Student: The target is an NAD(P)-dependent dehydrogenase from Bacteroidota, with this sequence: MNKFEGKTIFITGGTSGIGKATAKEFLDQGAKVIFTSRKQENVEKTEKELGENAKGFVSDAGKWQDIENLTSKLTNHTDQVDVLFVNAGFAGFSPVTETTQEEWDNQFNTLAKGGFFTAQKTLPLMKEGSNIIFNASIVTDMAMDGGAVYSAAKSAVKHISKSYANELKGNKIRVNSISPGPIGTNFYNEAGLPDEQKENMKEQIKQQVPMRRFGEAKEIAKTVAFLASDDASYITGHDIQVDGGMVQL
The starting binder is a nanobody, numbered sequentially along its chain: QVQLVESVGGLVQPGDSLRLSCAASGPTGRFNYMAWFRQVPGKEREFVSHIAWDGNTVYADSVEGRFTISRDSAKRTVYLQMNTLAPEDTAAYYCAAVQYVSEGAWYSPEYDSWGQGTLVTVSS

Here is the predicted structure of the unmutated complex.
Amino acid sequence: MNKFEGKTIFITGGTSGIGKATAKEFLDQGAKVIFTSRKQENVEKTEKELGENAKGFVSDAGKWQDIENLTSKLTNHTDQVDVLFVNAGFAGFSPVTETTQEEWDNQFNTLAKGGFFTAQKTLPLMKEGSNIIFNASIVTDMAMDGGAVYSAAKSAVKHISKSYANELKGNKIRVNSISPGPIGTNFYNEAGLPDEQKENMKEQIKQQVPMRRFGEAKEIAKTVAFLASDDASYITGHDIQVDGGMVQL
Amino acid sequence: QVQLVESVGGLVQPGDSLRLSCAASGPTGRFNYMAWFRQVPGKEREFVSHIAWDGNTVYADSVEGRFTISRDSAKRTVYLQMNTLAPEDTAAYYCAAVQYVSEGAWYSPEYDSWGQGTLVTVSS
Repeated sequence: MNKFEGKTIFITGGTSGIGKATAKEFLDQGAKVIFTSRKQENVEKTEKELGENAKGFVSDAGKWQDIENLTSKLTNHTDQVDVLFVNAGFAGFSPVTETTQEEWDNQFNTLAKGGFFTAQKTLPLMKEGSNIIFNASIVTDMAMDGGAVYSAAKSAVKHISKSYANELKGNKIRVNSISPGPIGTNFYNEAGLPDEQKENMKEQIKQQVPMRRFGEAKEIAKTVAFLASDDASYITGHDIQVDGGMVQL
Repeated sequence: QVQLVESVGGLVQPGDSLRLSCAASGPTGRFNYMAWFRQVPGKEREFVSHIAWDGNTVYADSVEGRFTISRDSAKRTVYLQMNTLAPEDTAAYYCAAVQYVSEGAWYSPEYDSWGQGTLVTVSS
């Protein structure tokens, strides 16, 4: 497969989970991938794992200094970015009665502000025919215990995607978001958790997700690649739920 | 940089109880997940217990019913009450914590803050 031969993909938060799976997908389709992580050791490990067509650098989407320097760091790696996947982020949970200002700021600074300005600082390297995908979440369409601030920040990301799509339409740059549901993780691989506890969690997912399973990170990655491809040429300003039917059914 | 500092462990007899504590030193927010792991020399580190942001607890089968994890109201100190100790519980005990979790994996944290470990020895 070579849908992305000669293309350069920029992925924030590319050393684990959805970000790493997406880097692999684009590499498998002939792309060069540039990615970020908050930690240099993760950059080095991921470069070794993904091969010579993947290069990373340290950047924290929650730190303005790192975002401010993003354009110059990207220019050290490439003359152009054909696809931007705005994916860096993390979740915090607390009851609404216990949420602190610091927790609020950390979530919004990384997800909403960081996402907005990551896209802005990447635009100087993006030409007609390029596109941007934001990683939103199904939490924009449903309430989750402890998730008030995380969900609010992701709802801002989803709207930011629409705003970029609207303002970049004259530049022929498509902008979309994805909303992942529950995705299988290292939890099954790391913990030494008893098999009974793992089975209880699988049963909880069967009750909540119509397809009765976790999604895999590569299933999200394939949707990102589709949105980035010419096969999605008439899709912009859209949010695609990749959630096993959890929100709609 | 956040450092987690465990209480001093100890040498105890079979059947004894011991309580470990672990607190963050320096400035940090509240932890979403706090956990205990243990390691016997020459073996891989193994999960003992964690407590989640909502108070939900999980235990390894080898300690369930004997050990209890808890935390203070500020979610900066985690405790492990170890009852009915046996020689097989001899290990270095490490606390771990994380303030934020990976998206899509909110039930399975990746801990990024770790203590230096404290030795618990149960006489044979």
Where do they meet?

Tutor: The site includes the target's loops around F90, D145 and I183, and the helix bearing Y150 and K154. All three binder CDRs take part. The structures and every effect on binding come from prediction, not laboratory measurement. Each variant is compared with the baseline, the best design so far.

Student: Would E103W, in the binder's CDR3, be expected to raise or lower binding?

Tutor: Lower it sharply, most likely. The glutamate lies against target G89 and F90, hydrogen-bonds to Y150 and forms a salt bridge with K154. The variant cannot be placed reliably, perhaps because tryptophan is bulky and uncharged.

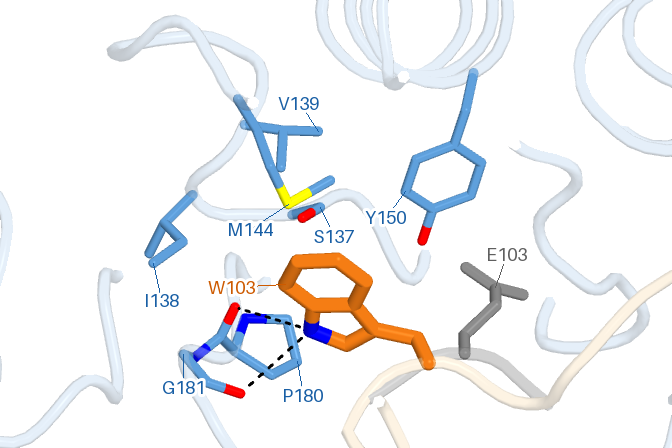
E103W near target Y150 and M144, with the old side chain gray, the new one orange and target residues blue. These views use one predicted model apiece and draw its polar contacts as dashes; some don't hold up in repeat predictions, and the text doesn't count them.

Student: Does W53L, in CDR2, leave predicted binding better or worse?

Tutor: Far worse. The tryptophan spreads across target F93, S94, P95, D145 and G146. Leucine is hydrophobic too, but probably too small to cover that patch, and no trustworthy pose emerges.

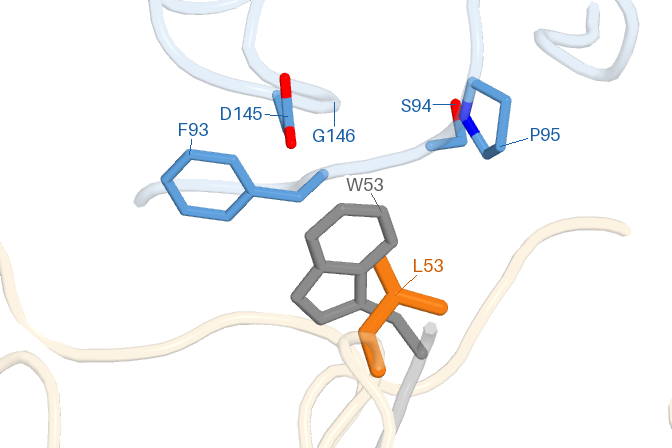
W53L beside target F93, P95 and D145.

Student: Does G29N, in CDR1, improve predicted affinity?

Tutor: No, it drops. Glycine grazes target E102, and asparagine only brushes T100 and E102. Binder F37 gains contact with target A191, but framework K75 loses its salt bridge to target E98, which may contribute.

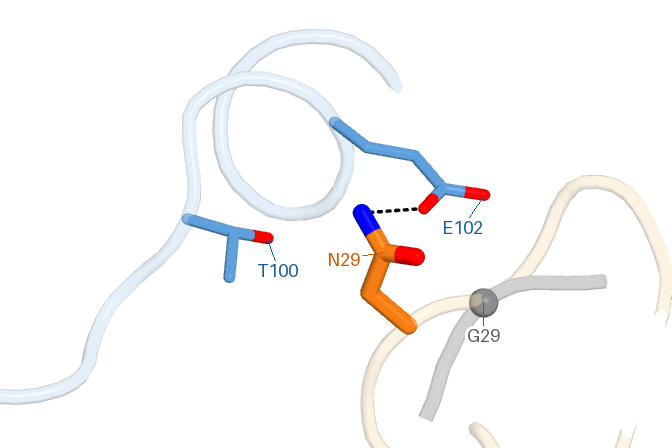
G29N near target T100 and E102.

Student: What is the expected outcome of R30G with Y33F, both in CDR1?

Tutor: Probably diminished binding. The arginine forms salt bridges with target E98 and E103, which glycine cannot, and binder K75 also lets go of E98. Neither ring at binder position 33 steadily touches the target. Lost charge pairing is a plausible cause, though the replacements are not separated.

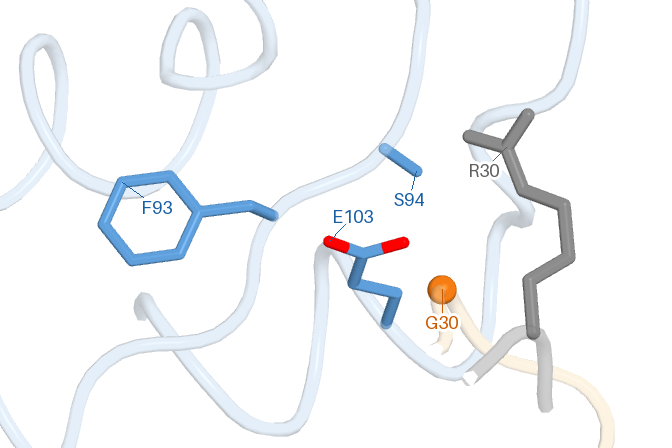
R30G near target F93, S94 and E103, with the old binder overlaid on the new pose.

Student: Does Y100Q, in CDR3, weaken or strengthen the modelled grip?

Tutor: Neither; it is essentially unchanged. Tyrosine rests against target F90, A91 and G92 and hydrogen-bonds to N106. Glutamine keeps the F90 contact and bonds to target R38 instead, which may compensate.

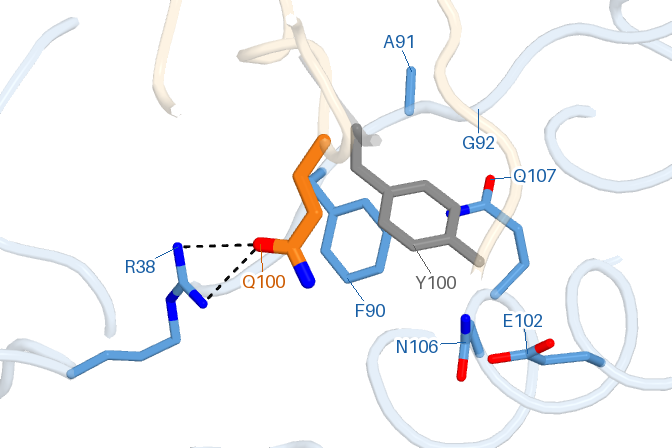
Y100Q among target R38, F90 and N106.

Student: Would R30G with E103P be expected to raise or lower binding?

Tutor: Lower it greatly, most likely. The binder shifts, losing its salt bridges to target E98, E103 and K154, and proline merely skims target Y150. R30G costs less when paired with Y33F, so losing the glutamate probably adds to the damage.

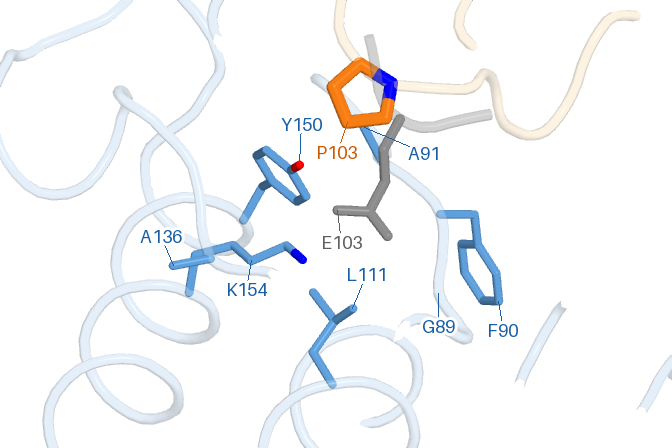
E103P near target F90, Y150 and K154.

Student: Is predicted binding better or worse with W53R?

Tutor: Much worse, with no dependable pose. Despite acidic target residues nearby, a flexible, charged arginine presumably cannot replace the broad ring lying against target F93 and P95.

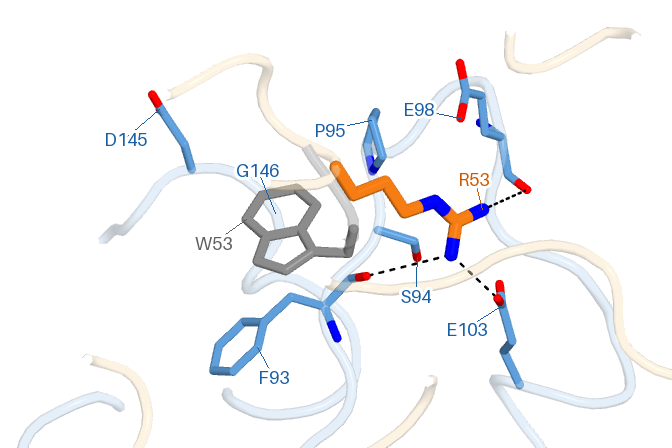
W53R near target F93, P95, E98 and D145.

Student: Does Y107G, in CDR3, improve predicted affinity?

Tutor: No, it holds steady. The ring's contacts with target M201 and F214 vanish, and glycine just grazes Y188. Binder W106 trades target F93 for I138 and P182, while binder P109 meets target F187, so the loop may make up the loss.

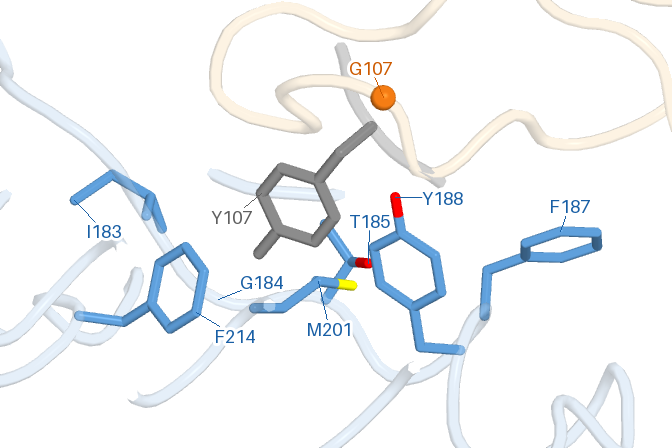
Y107G near target Y188, M201 and F214.

Student: What outcome is expected from Q99Y, in CDR3?

Tutor: Probably weaker binding. Glutamine has no consistent target contact, and tyrosine only brushes target E103. The contacts do not explain the decline.

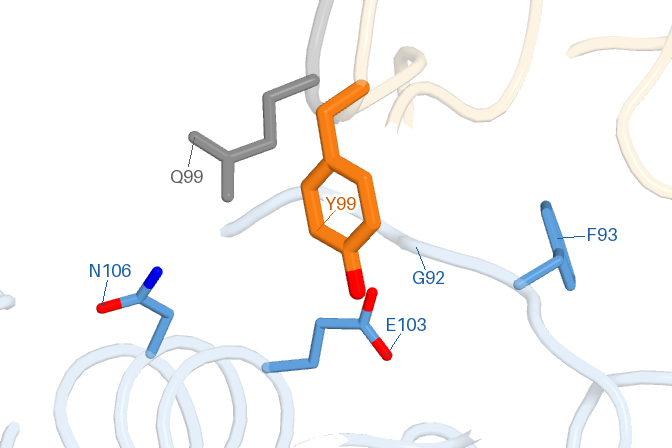
Q99Y near target F93, E103 and N106.

Student: Do Y100F and Y107F together weaken or strengthen the modelled grip?

Tutor: They weaken it. Both rings lose their hydroxyl. Binder F100 keeps only target F90, dropping the hydrogen bond to N106, while binder F107 meets target P182, I205 and F214. Unlike glutamine, F100 can form no substitute side-chain hydrogen bond, but neither replacement can be singled out.

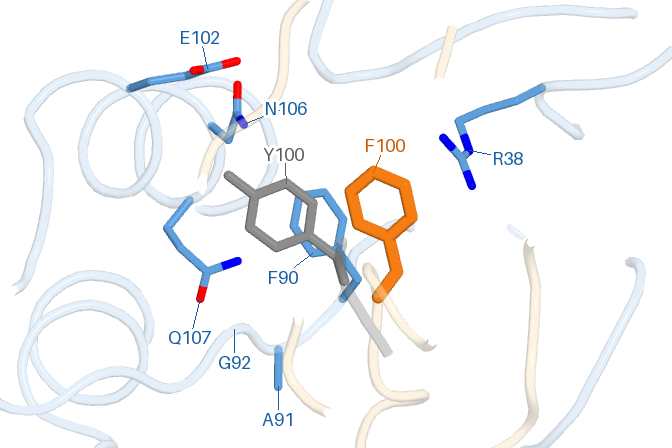
Y100F among target R38, F90 and N106.

Student: Would Y100N with S108Y, both in CDR3, be expected to raise or lower binding?

Tutor: Neither; it would likely stay level. Asparagine retains only target F90. Where serine touches target F187, the new tyrosine also reaches M201 and F214 and hydrogen-bonds to the T185 backbone. Gain and loss may cancel.

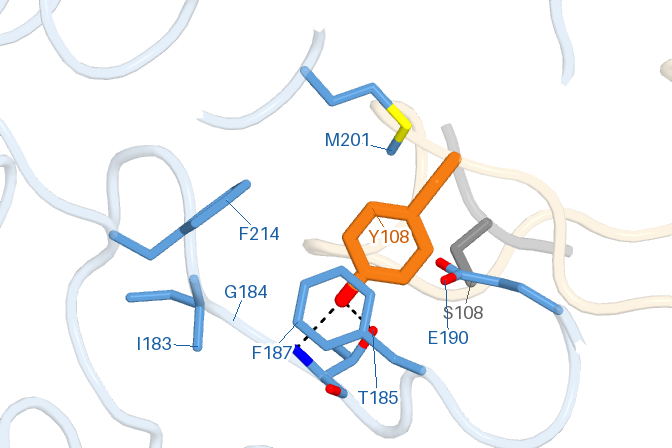
S108Y near target T185, F187, M201 and F214.

Student: Do Q99S and E103Y leave predicted binding better or worse?

Tutor: Far worse, and the binder's placement becomes uncertain. Its Q99 has no steady contact to lose, so I suspect the removal of the charge facing target K154, as with E103W, though Q99S may contribute.

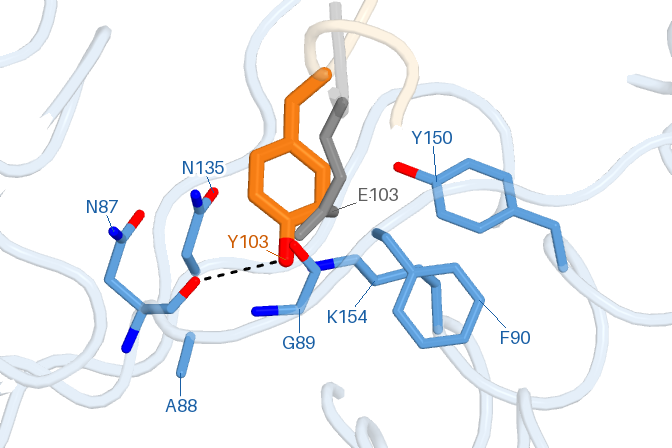
E103Y near target F90, Y150 and K154.

Student: Does G29S improve predicted affinity?

Tutor: No, it stays about the same. Serine adds hydrogen bonds to target T100 and E102, where glycine hardly makes contact. Such bonds may simply replace ones to water.

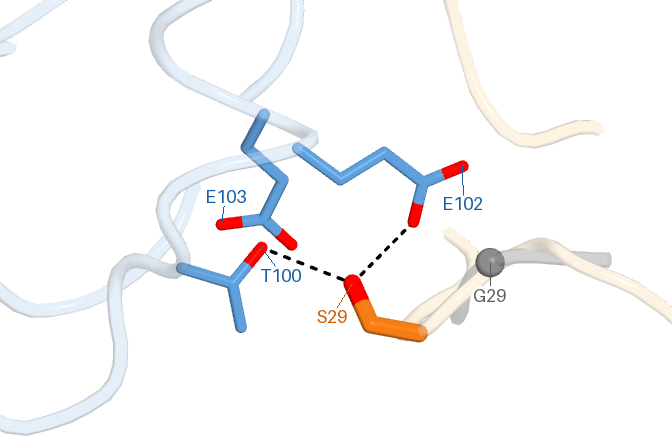
G29S beside target T100 and E102.

Student: What is the expected outcome of W53Y?

Tutor: Probably reduced binding, though less drastically than with leucine or arginine. Tyrosine keeps target F93 and hydrogen-bonds to the D145 backbone, but gives up S94, P95 and G146. The patch seems to favor a large aromatic surface.

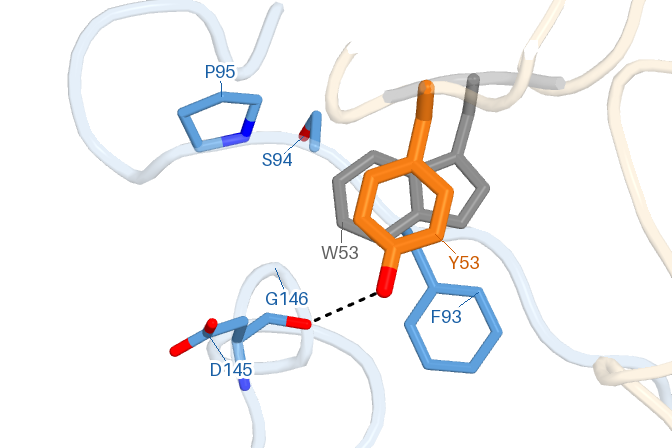
W53Y against target F93, P95 and D145.

Student: Does G104S, in CDR3, weaken or strengthen the modelled grip?

Tutor: It strengthens it. Glycine only skims target I183 and T185, whereas serine settles against I183 with a backbone-to-backbone hydrogen bond. Binder E103 also gains a bond to the target's F90 backbone. Serine may steady the loop, being less flexible than glycine. This variant becomes the baseline.

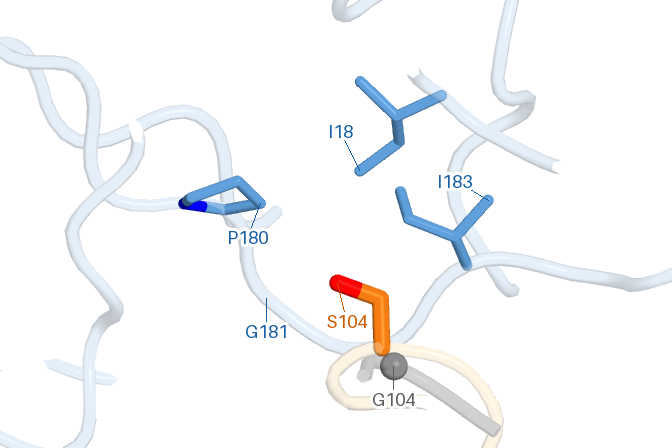
G104S near target I18, P180 and I183.

Student: On that baseline, would S104M with Y107I be expected to raise or lower binding?

Tutor: Lower it, most likely. Methionine keeps the backbone bond to target I183 and adds G17 and I18. Isoleucine loses the hydrogen bond that binder Y107 makes to I183 in this baseline, and exchanges target I205 and F214 for F187 and Y188. Either replacement could be responsible, and neither is kept.

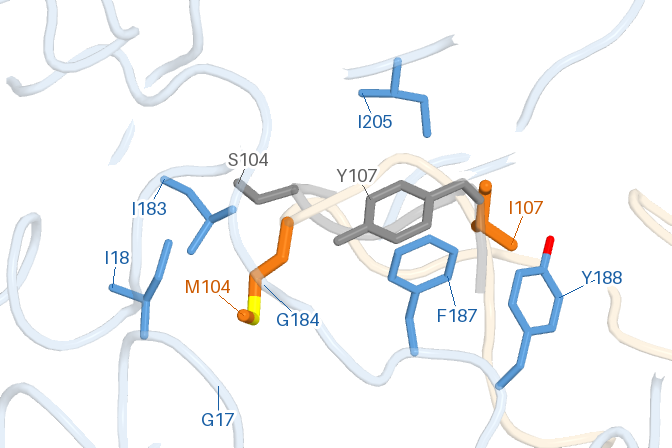
S104M and Y107I near target I18, I183, F187 and Y188.

Student: Is predicted binding better or worse with T28P, in CDR1, plus S104Y?

Tutor: Better, and both are kept. Tyrosine preserves the backbone bond to target I183, nestles among I18, N135, S137 and P180, and hydrogen-bonds to N135, K154 and the A136 backbone. Threonine grazes target E102, while proline has no steady contact. A ring filling the pocket with its hydroxyl paired is the likelier explanation, although T28P is never tried alone.

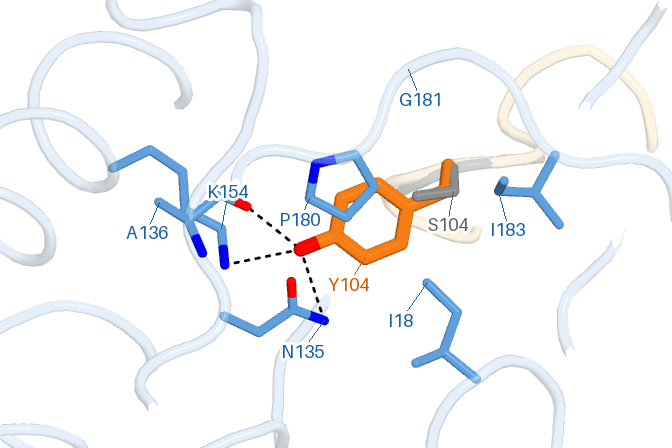
S104Y among target I18, N135, K154, P180 and I183.

Student: Which design is best overall?

Tutor: That last variant, which differs from the start by T28P and G104Y. It is predicted to bind far better than the starting nanobody, with a confidently modelled interface. Its sequence is: QVQLVESVGGLVQPGDSLRLSCAASGPPGRFNYMAWFRQVPGKEREFVSHIAWDGNTVYADSVEGRFTISRDSAKRTVYLQMNTLAPEDTAAYYCAAVQYVSEYAWYSPEYDSWGQGTLVTVSS

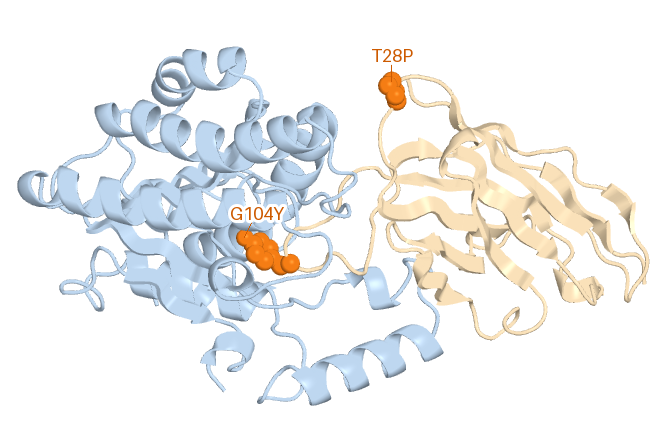
The final complex, with the target pale blue, the binder pale orange and the side chains that differ from the start as orange spheres.

Student: What does this target want from a binder?

Tutor: The predictions favor glutamate at binder position 103, facing target Y150 and K154, and tryptophan at binder position 53, covering the target's F93 and P95 patch. At binder position 104 they favor a backbone bond to target I183 and, in the best design, a tyrosine that fills the pocket and bonds at its tip. Arginine at binder position 30 seems worth keeping for target E98 and E103.

Binder positions 100 and 107 are more forgiving: glutamine at the first or glycine at the second leaves predicted binding level, though neither helps. The predictions argue against removing the binder's charge at 103, shrinking its ring at 53, or adding bulk at 29 or 99, where asparagine and tyrosine find little to hold.